# Reshaping an antibody against a DNA polymerase ligase N-terminal domain

The starting design is an antibody Fv, with chains VH and VL, modelled against an Actinoplanes DNA polymerase ligase N-terminal domain-containing protein. Nothing here has been made or tested; structures and binding effects alike are computed.

Target sequence, possibly one domain of the protein: MEPAFVLHDHRKPRPHFDLRLEEDGVLRSWAVPRGLPTDPARNRLAVAVPDHDLDHLTYTDADKSIADIGWWQEEDRNDKRIVFTLHGRDGSHRYALIHTDGVNWLLHRTKEQPR

Starting design: VH: QVQLVQSGAEVKKPGSSVKVSCKASGYTFSKYSMHWVRQAPGQGLEWIGYIKLKDGEIEYNQKFKDKATITADESTNTAYMELSSLRSEDTAVYYCARLLLALDYWGQGTLVTVSS VL: DIQMTQSPSTLSASVGDRVTITCSASSSVTLLHWYQQKPGKAPKLLIYTANMLASGVPARFSGSGSGTEFTLTISSLQPDDFATYYCHQQSGSQNTFGQGTKVEVK

Predicted structure:
């Protein structure tokens, strides 16, 4: 089975999303306050947060629901960025997470998209 | 390659117990949950329970709470399920299976036959 | 606990047929998976999260549904598709399988 991802819709402490990518037996996680970008010209903030257990892939409660779930594929990686495709419920979309400073990353939707 | 290899078939008398093993390889054992599922002859699949290897959390189907005991040994990458007070109704194939999003890898199954 | 009911229990079909299997839950489920099992073999993951194909599964398999009603479809049945199919739900820590649907090739 391919590496998993989940996008959680989380209502507390304020409405935001959590993007979680399975890698090396954990869920690498970013809070993405405005969710995944839809416009290649407008990046969104992603804040790295502590890794979560794999059980969290399917976790829900009154304040946390699954906005999207599926598998992901690494396209390219270096010290500063990860280019990847999310294969979710509504199709496949390619993004880049670009490290800027400390826990701050930018989440970018690439111009080129899988068909 | 993820692989789950189970112990061999067992023939048991009513009232006895059996311990089925499931040895994992090809992945980091301590980071995934292991589930147990049974299938009586000619019947469908029935979920028994799981152990979450990271913290040792165990959950059971209430039907099996007084029948099955799930354990694991991280030093040998092996999960175990013990069935107690065996009855003829416990005759089944018992599977271990790893959970990621779903049960993506399964052991080959262990036939436990309970007869007098 | 959530009860899962599959329909039909058995179906007979010919190679090339479109096959549809349904799975109904007694209450809304969050995650629903499908497994294929051939006689004498362990189950094999086919579809996860209602509609995502597992690695190596042919594109003729598809899944759909949400809430309480889910469907597995084989668009053009092949000889290799003779098997029993199970749905499986996860809600919190609870897991439930449907009773299975046996697909027989005519």
């Amino acid at each position: 089975m391919e590496p998993a991802f989940v996008l959680h819709d989380h209502r507390k402490p304020r409405p935001h999303f959590d993007l979680r990518l399975e890698e090396d037996g954990v869920l690498r996680s970013w809070a993405v306050p405005r969710g995944l970008p839809t416009d290649p010209a407008r990046n969104r903030l992603a804040v790295a947060v502590p890794d979560h257990d794999l059980d969290h892939l399917t976790y829900t409660d009154a304040d946390k629901s699954i906005a999207d779930i599926g598998w992901w594929q690494e396209e390219d990686r270096n010290d500063k960025r990860i280019v990847f495709t999310l294969h979710g419920r509504d199709g496949s979309h390619r993004y880049a997470l670009i490290h800027t400073d400390g826990v701050n990353w930018l989440l970018h939707r690439t111009k080129e998209q899988p068909r | 390659q993820v692989q789950l290899v189970q112990s061999g078939a067992e023939v048991k008398k009513p009232g006895s117990s059996v311990k089925v093993s499931c040895k994992a390889s090809g992945y980091t054992f301590s980071k995934y949950s292991m589930h147990w599922v049974r299938q009586a002859p000619g019947q469908g699949l029935e979920w028994i329970g799981y152990i979450k290897l990271k913290d040792g959390e165990i959950e059971y189907n209430q039907k099996f709470k007084d029948k099955a005991t799930i354990t694991a040994d991280e030093s040998t990458n092996t999960a175990y399920m013990e069935l107690s007070s065996l009855r003829s109704e416990d005759t089944a194939v018992y599977y271990c299976a790893r959970l990621l999003l779903a049960l993506d890898y399964w052991g080959q199954g262990t036939l436990v036959t309970v007869s007098s | 606990d959530i009860q899962m009911t599959q329909s039909p229990s058995t179906l007979s079909a010919s190679v090339g047929d479109r096959v549809t299997i349904t799975c109904s839950a007694s209450s809304s489920v969050t995650l629903l998976h499908w497994y294929q099992q051939k006689p004498g073999k362990a189950p094999k993951l086919l579809i996860y999260t209602a509609n995502m194909l597992a690695s190596g599964v042919p594109a003729r398999f598809s899944g759909s549904g949400s809430g309480t009603e889910f469907t597995l479809t084989i668009s053009s049945l092949q000889p290799d598709d003779f098997a029993t199919y199970y749905c499986h739900q996860q809600s919190g820590s609870q897991n439930t399988f449907g009773q299975g649907t046996k697909v027989e090739v005519k």

Numbering runs sequentially along each chain, without an antibody scheme. Binder residues carry VH or VL; unlabelled residues belong to the target.

VH Leu100 and VH Leu101, in CDR-H3, sit on a nonpolar patch formed by Met1, Ala4, Leu54, Leu57 and Ile69. In CDR-H2, VH Lys52 and VH Lys54 form salt bridges with Asp55 and Asp53. VL rests against Thr58, Ile69, Gly70 and His87. This design is the first running best.

1. What happens with VH p.Tyr32Thr and VH p.Lys54Leu, which replace the ring against Leu54 and the charge paired with Asp53? Prediction: computed binding goes down. The variant cannot be placed reliably, so its contacts are unknown. Losing either nonpolar surface or charge attraction could be responsible.

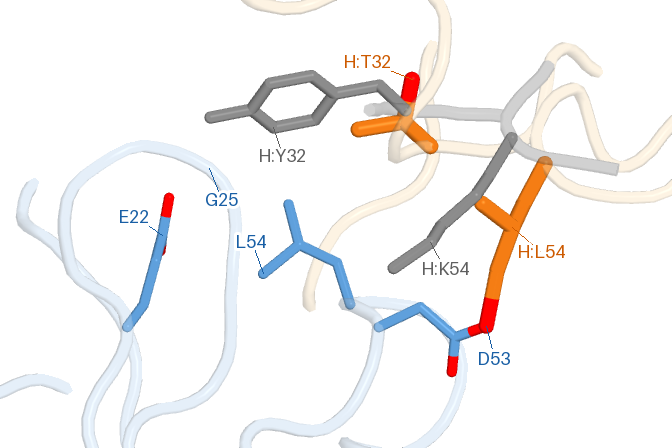
VH p.Tyr32Thr and VH p.Lys54Leu near Asp53 and Leu54, with old side chains gray, new ones orange and target residues blue. Each close-up shows one of several predicted models, with close polar atoms joined by dashes; a bond that most other predictions lack is treated as absent in the text.

2. VH Lys31 touches Gly25 and hydrogen-bonds to the Asp24 backbone, while VH Lys52 pairs with Asp55. How do VH p.Lys31Thr and VH p.Lys52Ala fare? Prediction: the pair is expected to reduce affinity. No trustworthy structure emerges, but short, neutral side chains may suit this acidic surface less well.

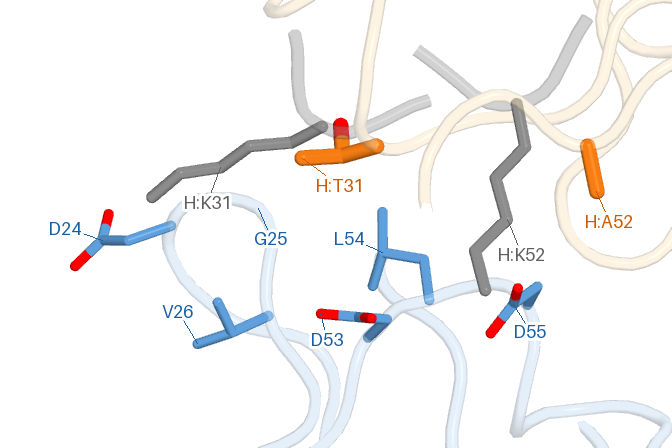
VH p.Lys31Thr and VH p.Lys52Ala near Asp24, Gly25 and Asp55.

3. What if VH p.Tyr32Trp enlarges the ring lying against Leu54? Prediction: this swap is predicted to be damaging. The geometry is uncertain, though the bulkier indole may not fit where tyrosine does.

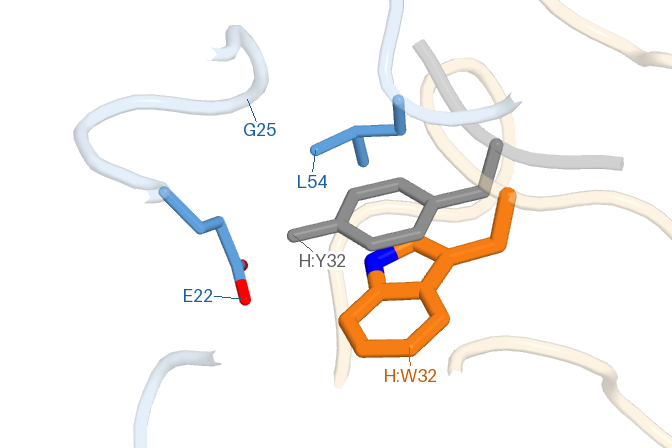
VH p.Tyr32Trp near Glu22, Gly25 and Leu54.

4. VH p.Lys52Asn neutralizes the partner of Asp55, and VL p.Tyr48Leu replaces a framework ring over Gly70. What follows? Prediction: together they are predicted to diminish binding. With no dependable model of the complex, the lost charge and the lost flat surface both remain suspects.

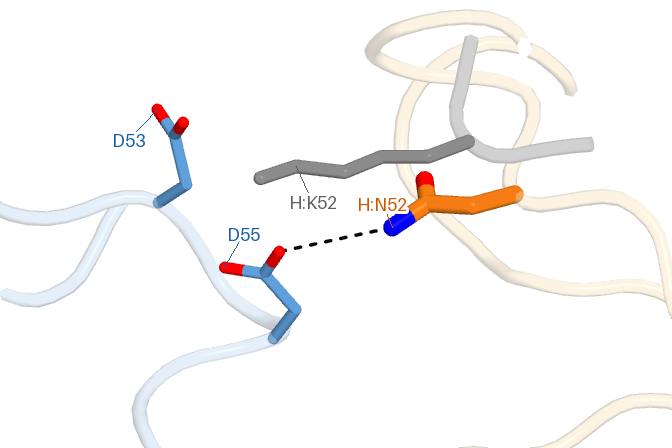
VH p.Lys52Asn near Asp53 and Asp55.

5. VH Leu101 touches Met1, Ala4, Leu57 and Ile69, whereas VL Ser55 only grazes Glu2. What do VH p.Leu101Gln and VL p.Ser55Asn do? Prediction: computed binding drops. The new contacts are unresolved. A polar amide on a nonpolar patch is a plausible cost, although that swap is not tried alone.

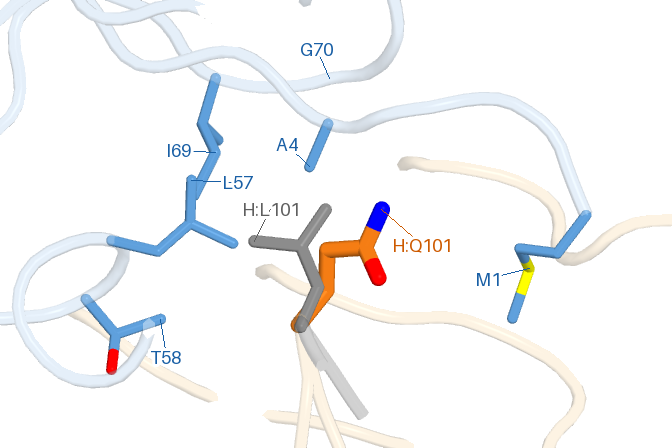
VH p.Leu101Gln near Met1, Ala4, Leu57 and Ile69.

6. What comes of changing the partners of Asp55 and Asp53 with VH p.Lys52Ser and VH p.Lys54Arg? Prediction: reduced affinity is expected. How this variant sits is unclear. Serine gives up a charge, while arginine keeps one in a different shape, and either could matter.

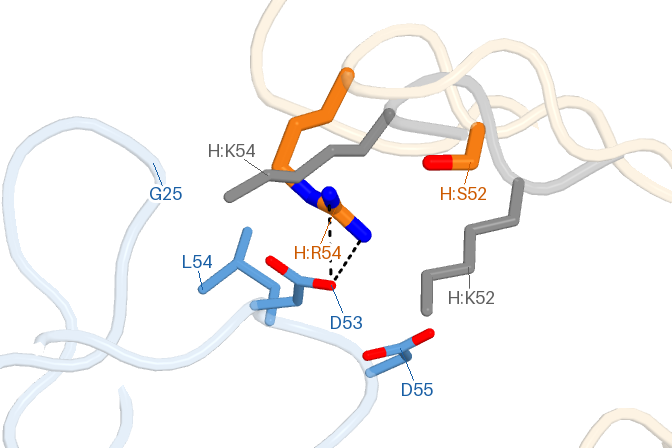
VH p.Lys52Ser and VH p.Lys54Arg near Asp53, Leu54 and Asp55.

7. VH p.Lys31Trp replaces the lysine at Asp24 and Gly25, and VH p.Tyr32Val shrinks the side chain on Leu54. How does the design respond? Prediction: the combination is predicted to be damaging. It finds no convincing placement, perhaps because shifting bulk along CDR-H1 spoils the loop's fit.

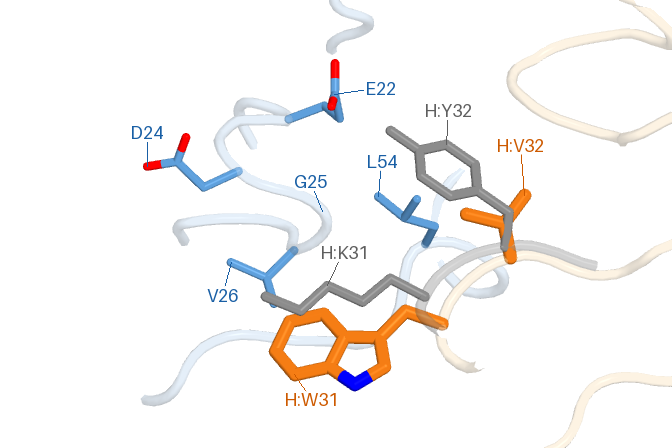
VH p.Lys31Trp and VH p.Tyr32Val, laid onto the earlier design's pose, near Asp24, Gly25 and Leu54.

8. VH Ser33 just brushes Asp55, and VL Thr30 skims Thr60, Ile66 and Arg89. What about VH p.Ser33Tyr with VL p.Thr30Tyr? Prediction: computed binding goes down. One or both rings may be too large for the space, but the model is too uncertain to show it.

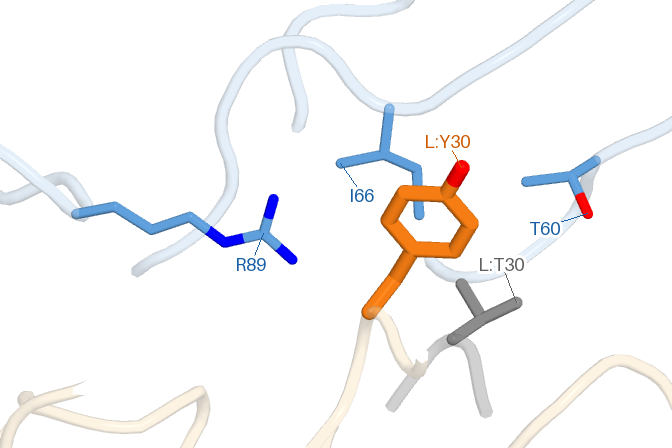
VL p.Thr30Tyr near Thr60, Ile66 and Arg89.

9. What does VL p.Tyr48Lys do at the framework contact with Gly70? Prediction: it is expected to reduce affinity. No reliable contacts can be read. Glycine leaves its backbone accessible, and a flat ring probably covers it better than a flexible, charged chain.

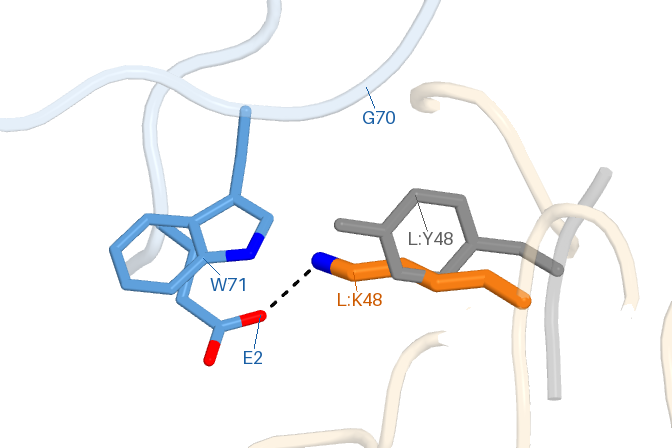
VL p.Tyr48Lys near Glu2, Gly70 and Trp71.

10. VH p.Leu101Ile moves a branch in the side chain touching Met1, Ala4, Leu57 and Ile69. Does that matter? Prediction: it is predicted to boost binding greatly, and becomes the running best. Isoleucine keeps Ala4 and Ile69 but gives up Met1 and Leu57, while VL Met52 gains Gly88. The interface may settle differently, but these contacts do not explain so large a gain.

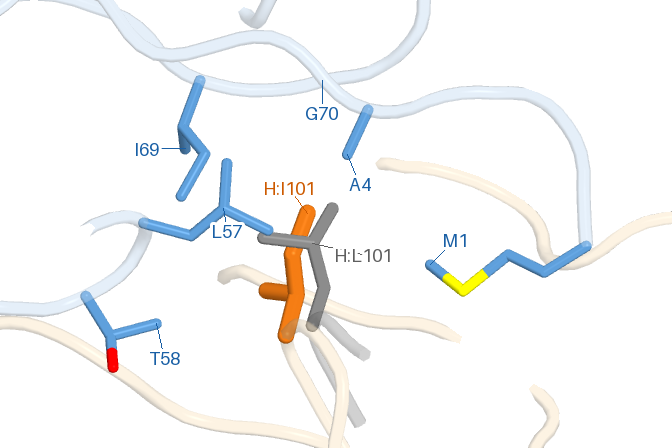
VH p.Leu101Ile near Met1, Ala4, Leu57 and Ile69.

11. VL Thr30 now only grazes Arg89, and VL Gly92 makes no lasting contact. What do VL p.Thr30Gln and VL p.Gly92Gln bring? Prediction: the pair is predicted to be advantageous, and both carry forward. VL Gln30 lies against Ser65, hydrogen-bonds to the Ile66 backbone and uses its own backbone to bond with Arg89. VL Gln92 meets Tyr59. Longer reach at these positions seems to outweigh the accompanying loss of the salt bridge between VH Lys52 and Asp55.

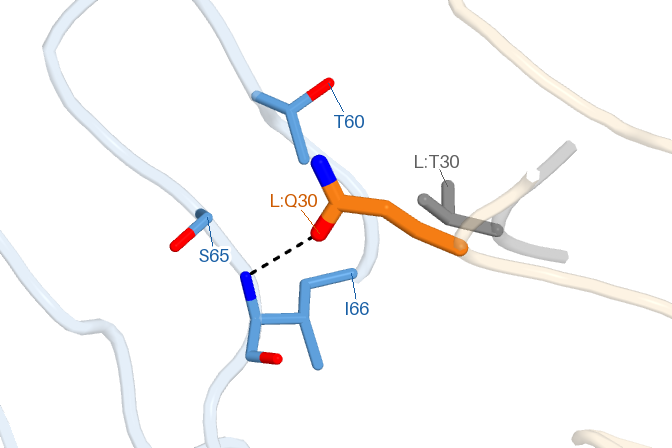
VL p.Thr30Gln near Thr60, Ser65 and Ile66.

12. VL Leu31 nestles against Thr58 and Ile66. How does VL p.Leu31Met compare? Prediction: computed binding goes down sharply. Methionine scarcely reaches either residue, VL Gln30 loses its hydrogen bonds, and VL Met52 leaves His87. The VH Lys52 salt bridge returns and VL Asn51 presses against Arg89, without compensating. Leucine's branched shape may hold CDR-L1 in position.

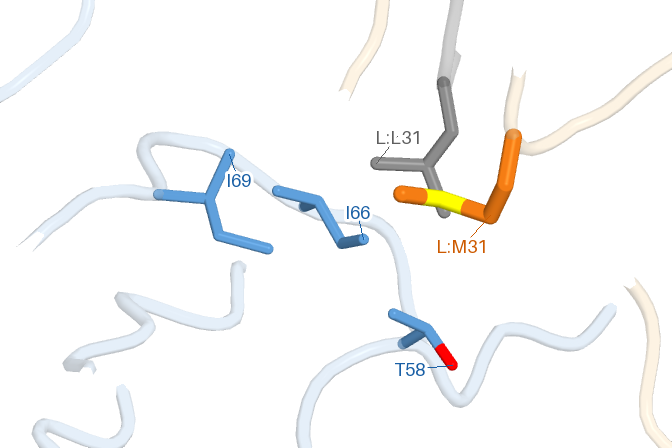
VL p.Leu31Met near Thr58, Ile66 and Ile69.

13. VH Leu100 now touches Leu57, while VL Leu31 covers Thr58 and Ile66. What follows from VH p.Leu100Ile and VL p.Leu31Val? Prediction: they are expected to reduce affinity greatly. The isoleucine shifts to Met1, and the valine keeps only Thr58. VL Gln30 and VL Asn51 lose their hydrogen bonds to Arg89, and VH Asp55 approaches the like-charged Asp53. These changes probably outweigh a restored VH Lys52 salt bridge and a new hydrogen bond from VH Tyr32 to Glu22.

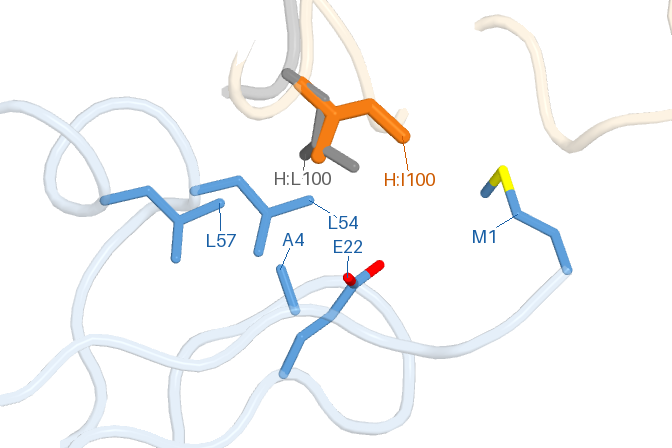
VH p.Leu100Ile near Met1, Glu22 and Leu57.

14. VH Ile101 contacts Ala4 and Ile69. What if VH p.Ile101Leu restores the original residue? Prediction: the swap is predicted to be tolerated, with binding about unchanged, and the running best keeps isoleucine. Leucine adds Leu57, VH Leu100 regains Leu54, and VL Asn51 leans on Arg89. Isoleucine's earlier advantage apparently depends on context, fading once the new VL glutamines are present.

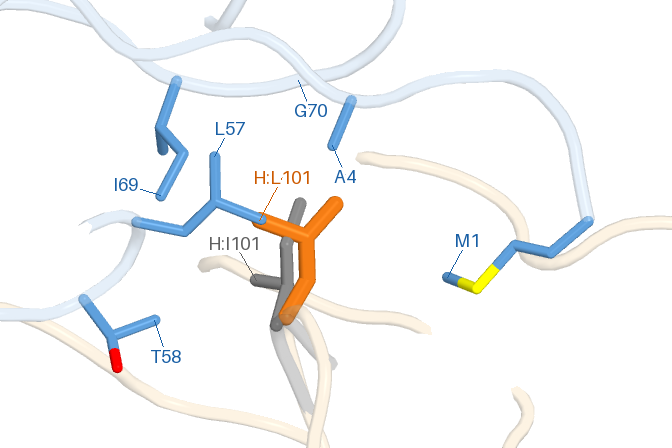
VH p.Ile101Leu near Ala4, Leu57 and Ile69.

15. What happens when VL p.Leu31Tyr puts a ring where leucine meets Thr58 and Ile66? Prediction: it is predicted to diminish binding severely. Tyrosine keeps those contacts and hydrogen-bonds to the Thr58 backbone, while VH gains salt bridges to Asp55 and a hydrogen bond to Glu22. Yet VL Gln30 loses its bonds to Ile66 and Arg89, suggesting that the larger ring displaces its neighbour.

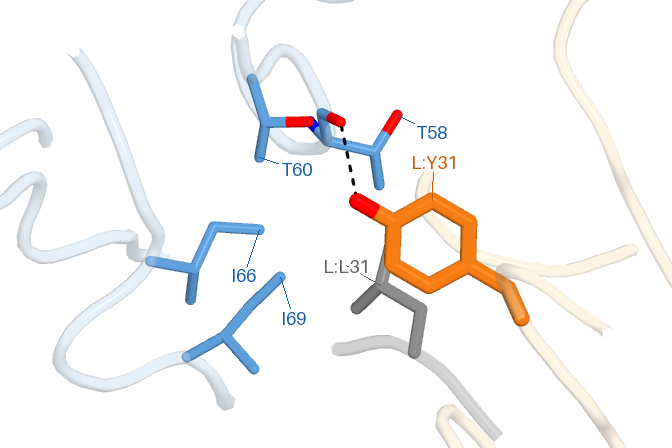
VL p.Leu31Tyr near Thr58, Thr60 and Ile66.

16. VH Leu100 rests on Leu57, and VL Met52 on His87 and Gly88. How do VH p.Leu100His and VL p.Met52Leu fare? Prediction: computed binding goes up sharply, and both join the running best. Histidine sits against Glu22 and hydrogen-bonds to it, while the new leucine keeps only Gly88. VH Lys31 gains a bond to the Gly25 backbone, and VH Ile101 reaches Gly70. Giving the acidic Glu22 a polar partner plausibly helps, though neither swap is isolated.

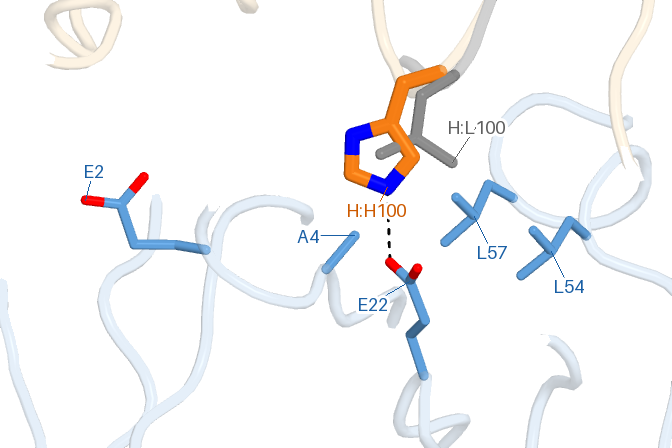
VH p.Leu100His near Glu22, Leu54 and Leu57.

The overall best comes from round 16 and carries VH p.Leu100His, VH p.Leu101Ile, VL p.Thr30Gln, VL p.Met52Leu and VL p.Gly92Gln. It is predicted to bind far better than the start, with a confidently modelled interface.

Final design: VH: QVQLVQSGAEVKKPGSSVKVSCKASGYTFSKYSMHWVRQAPGQGLEWIGYIKLKDGEIEYNQKFKDKATITADESTNTAYMELSSLRSEDTAVYYCARLHIALDYWGQGTLVTVSS VL: DIQMTQSPSTLSASVGDRVTITCSASSSVQLLHWYQQKPGKAPKLLIYTANLLASGVPARFSGSGSGTEFTLTISSLQPDDFATYYCHQQSQSQNTFGQGTKVEVK

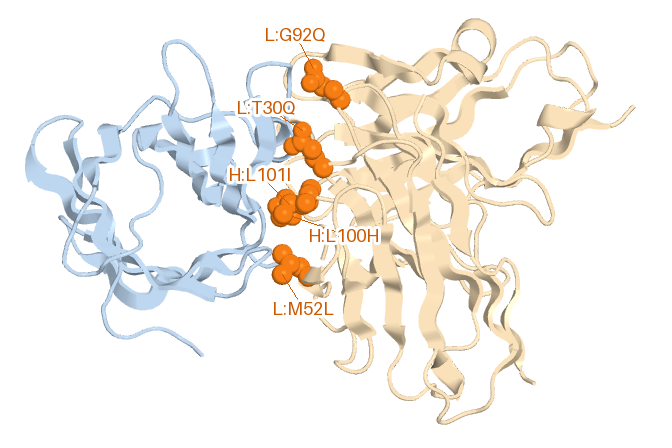
The whole final complex, with the target pale blue, the binder pale orange and side chains that differ from the start as orange spheres.

The predictions favor a branched, nonpolar side chain at VH position 101, over Ala4 and Ile69; isoleucine and leucine perform alike in the later comparison. Around it they favor polar side chains that reach a partner: VH His100 at Glu22, VL Gln30 along Ser65, Ile66 and Arg89, and VL Gln92 at Tyr59. These, like VL Leu52 against Gly88, arrive in paired swaps, so their individual worth is uncertain.

Leucine is preferred at VL position 31, against Thr58, Ile66 and Ile69. Every variant replacing it loses the bond between VL Gln30 and Arg89 and is predicted to bind far worse. With less structural support, the predictions also favor keeping VH Tyr32, VL Tyr48 and the lysines at VH positions 31, 52 and 54, though the lysines are only ever changed in paired swaps. They argue against changes that add salt bridges to Asp55 while unsettling the hydrogen bonds of CDR-L1.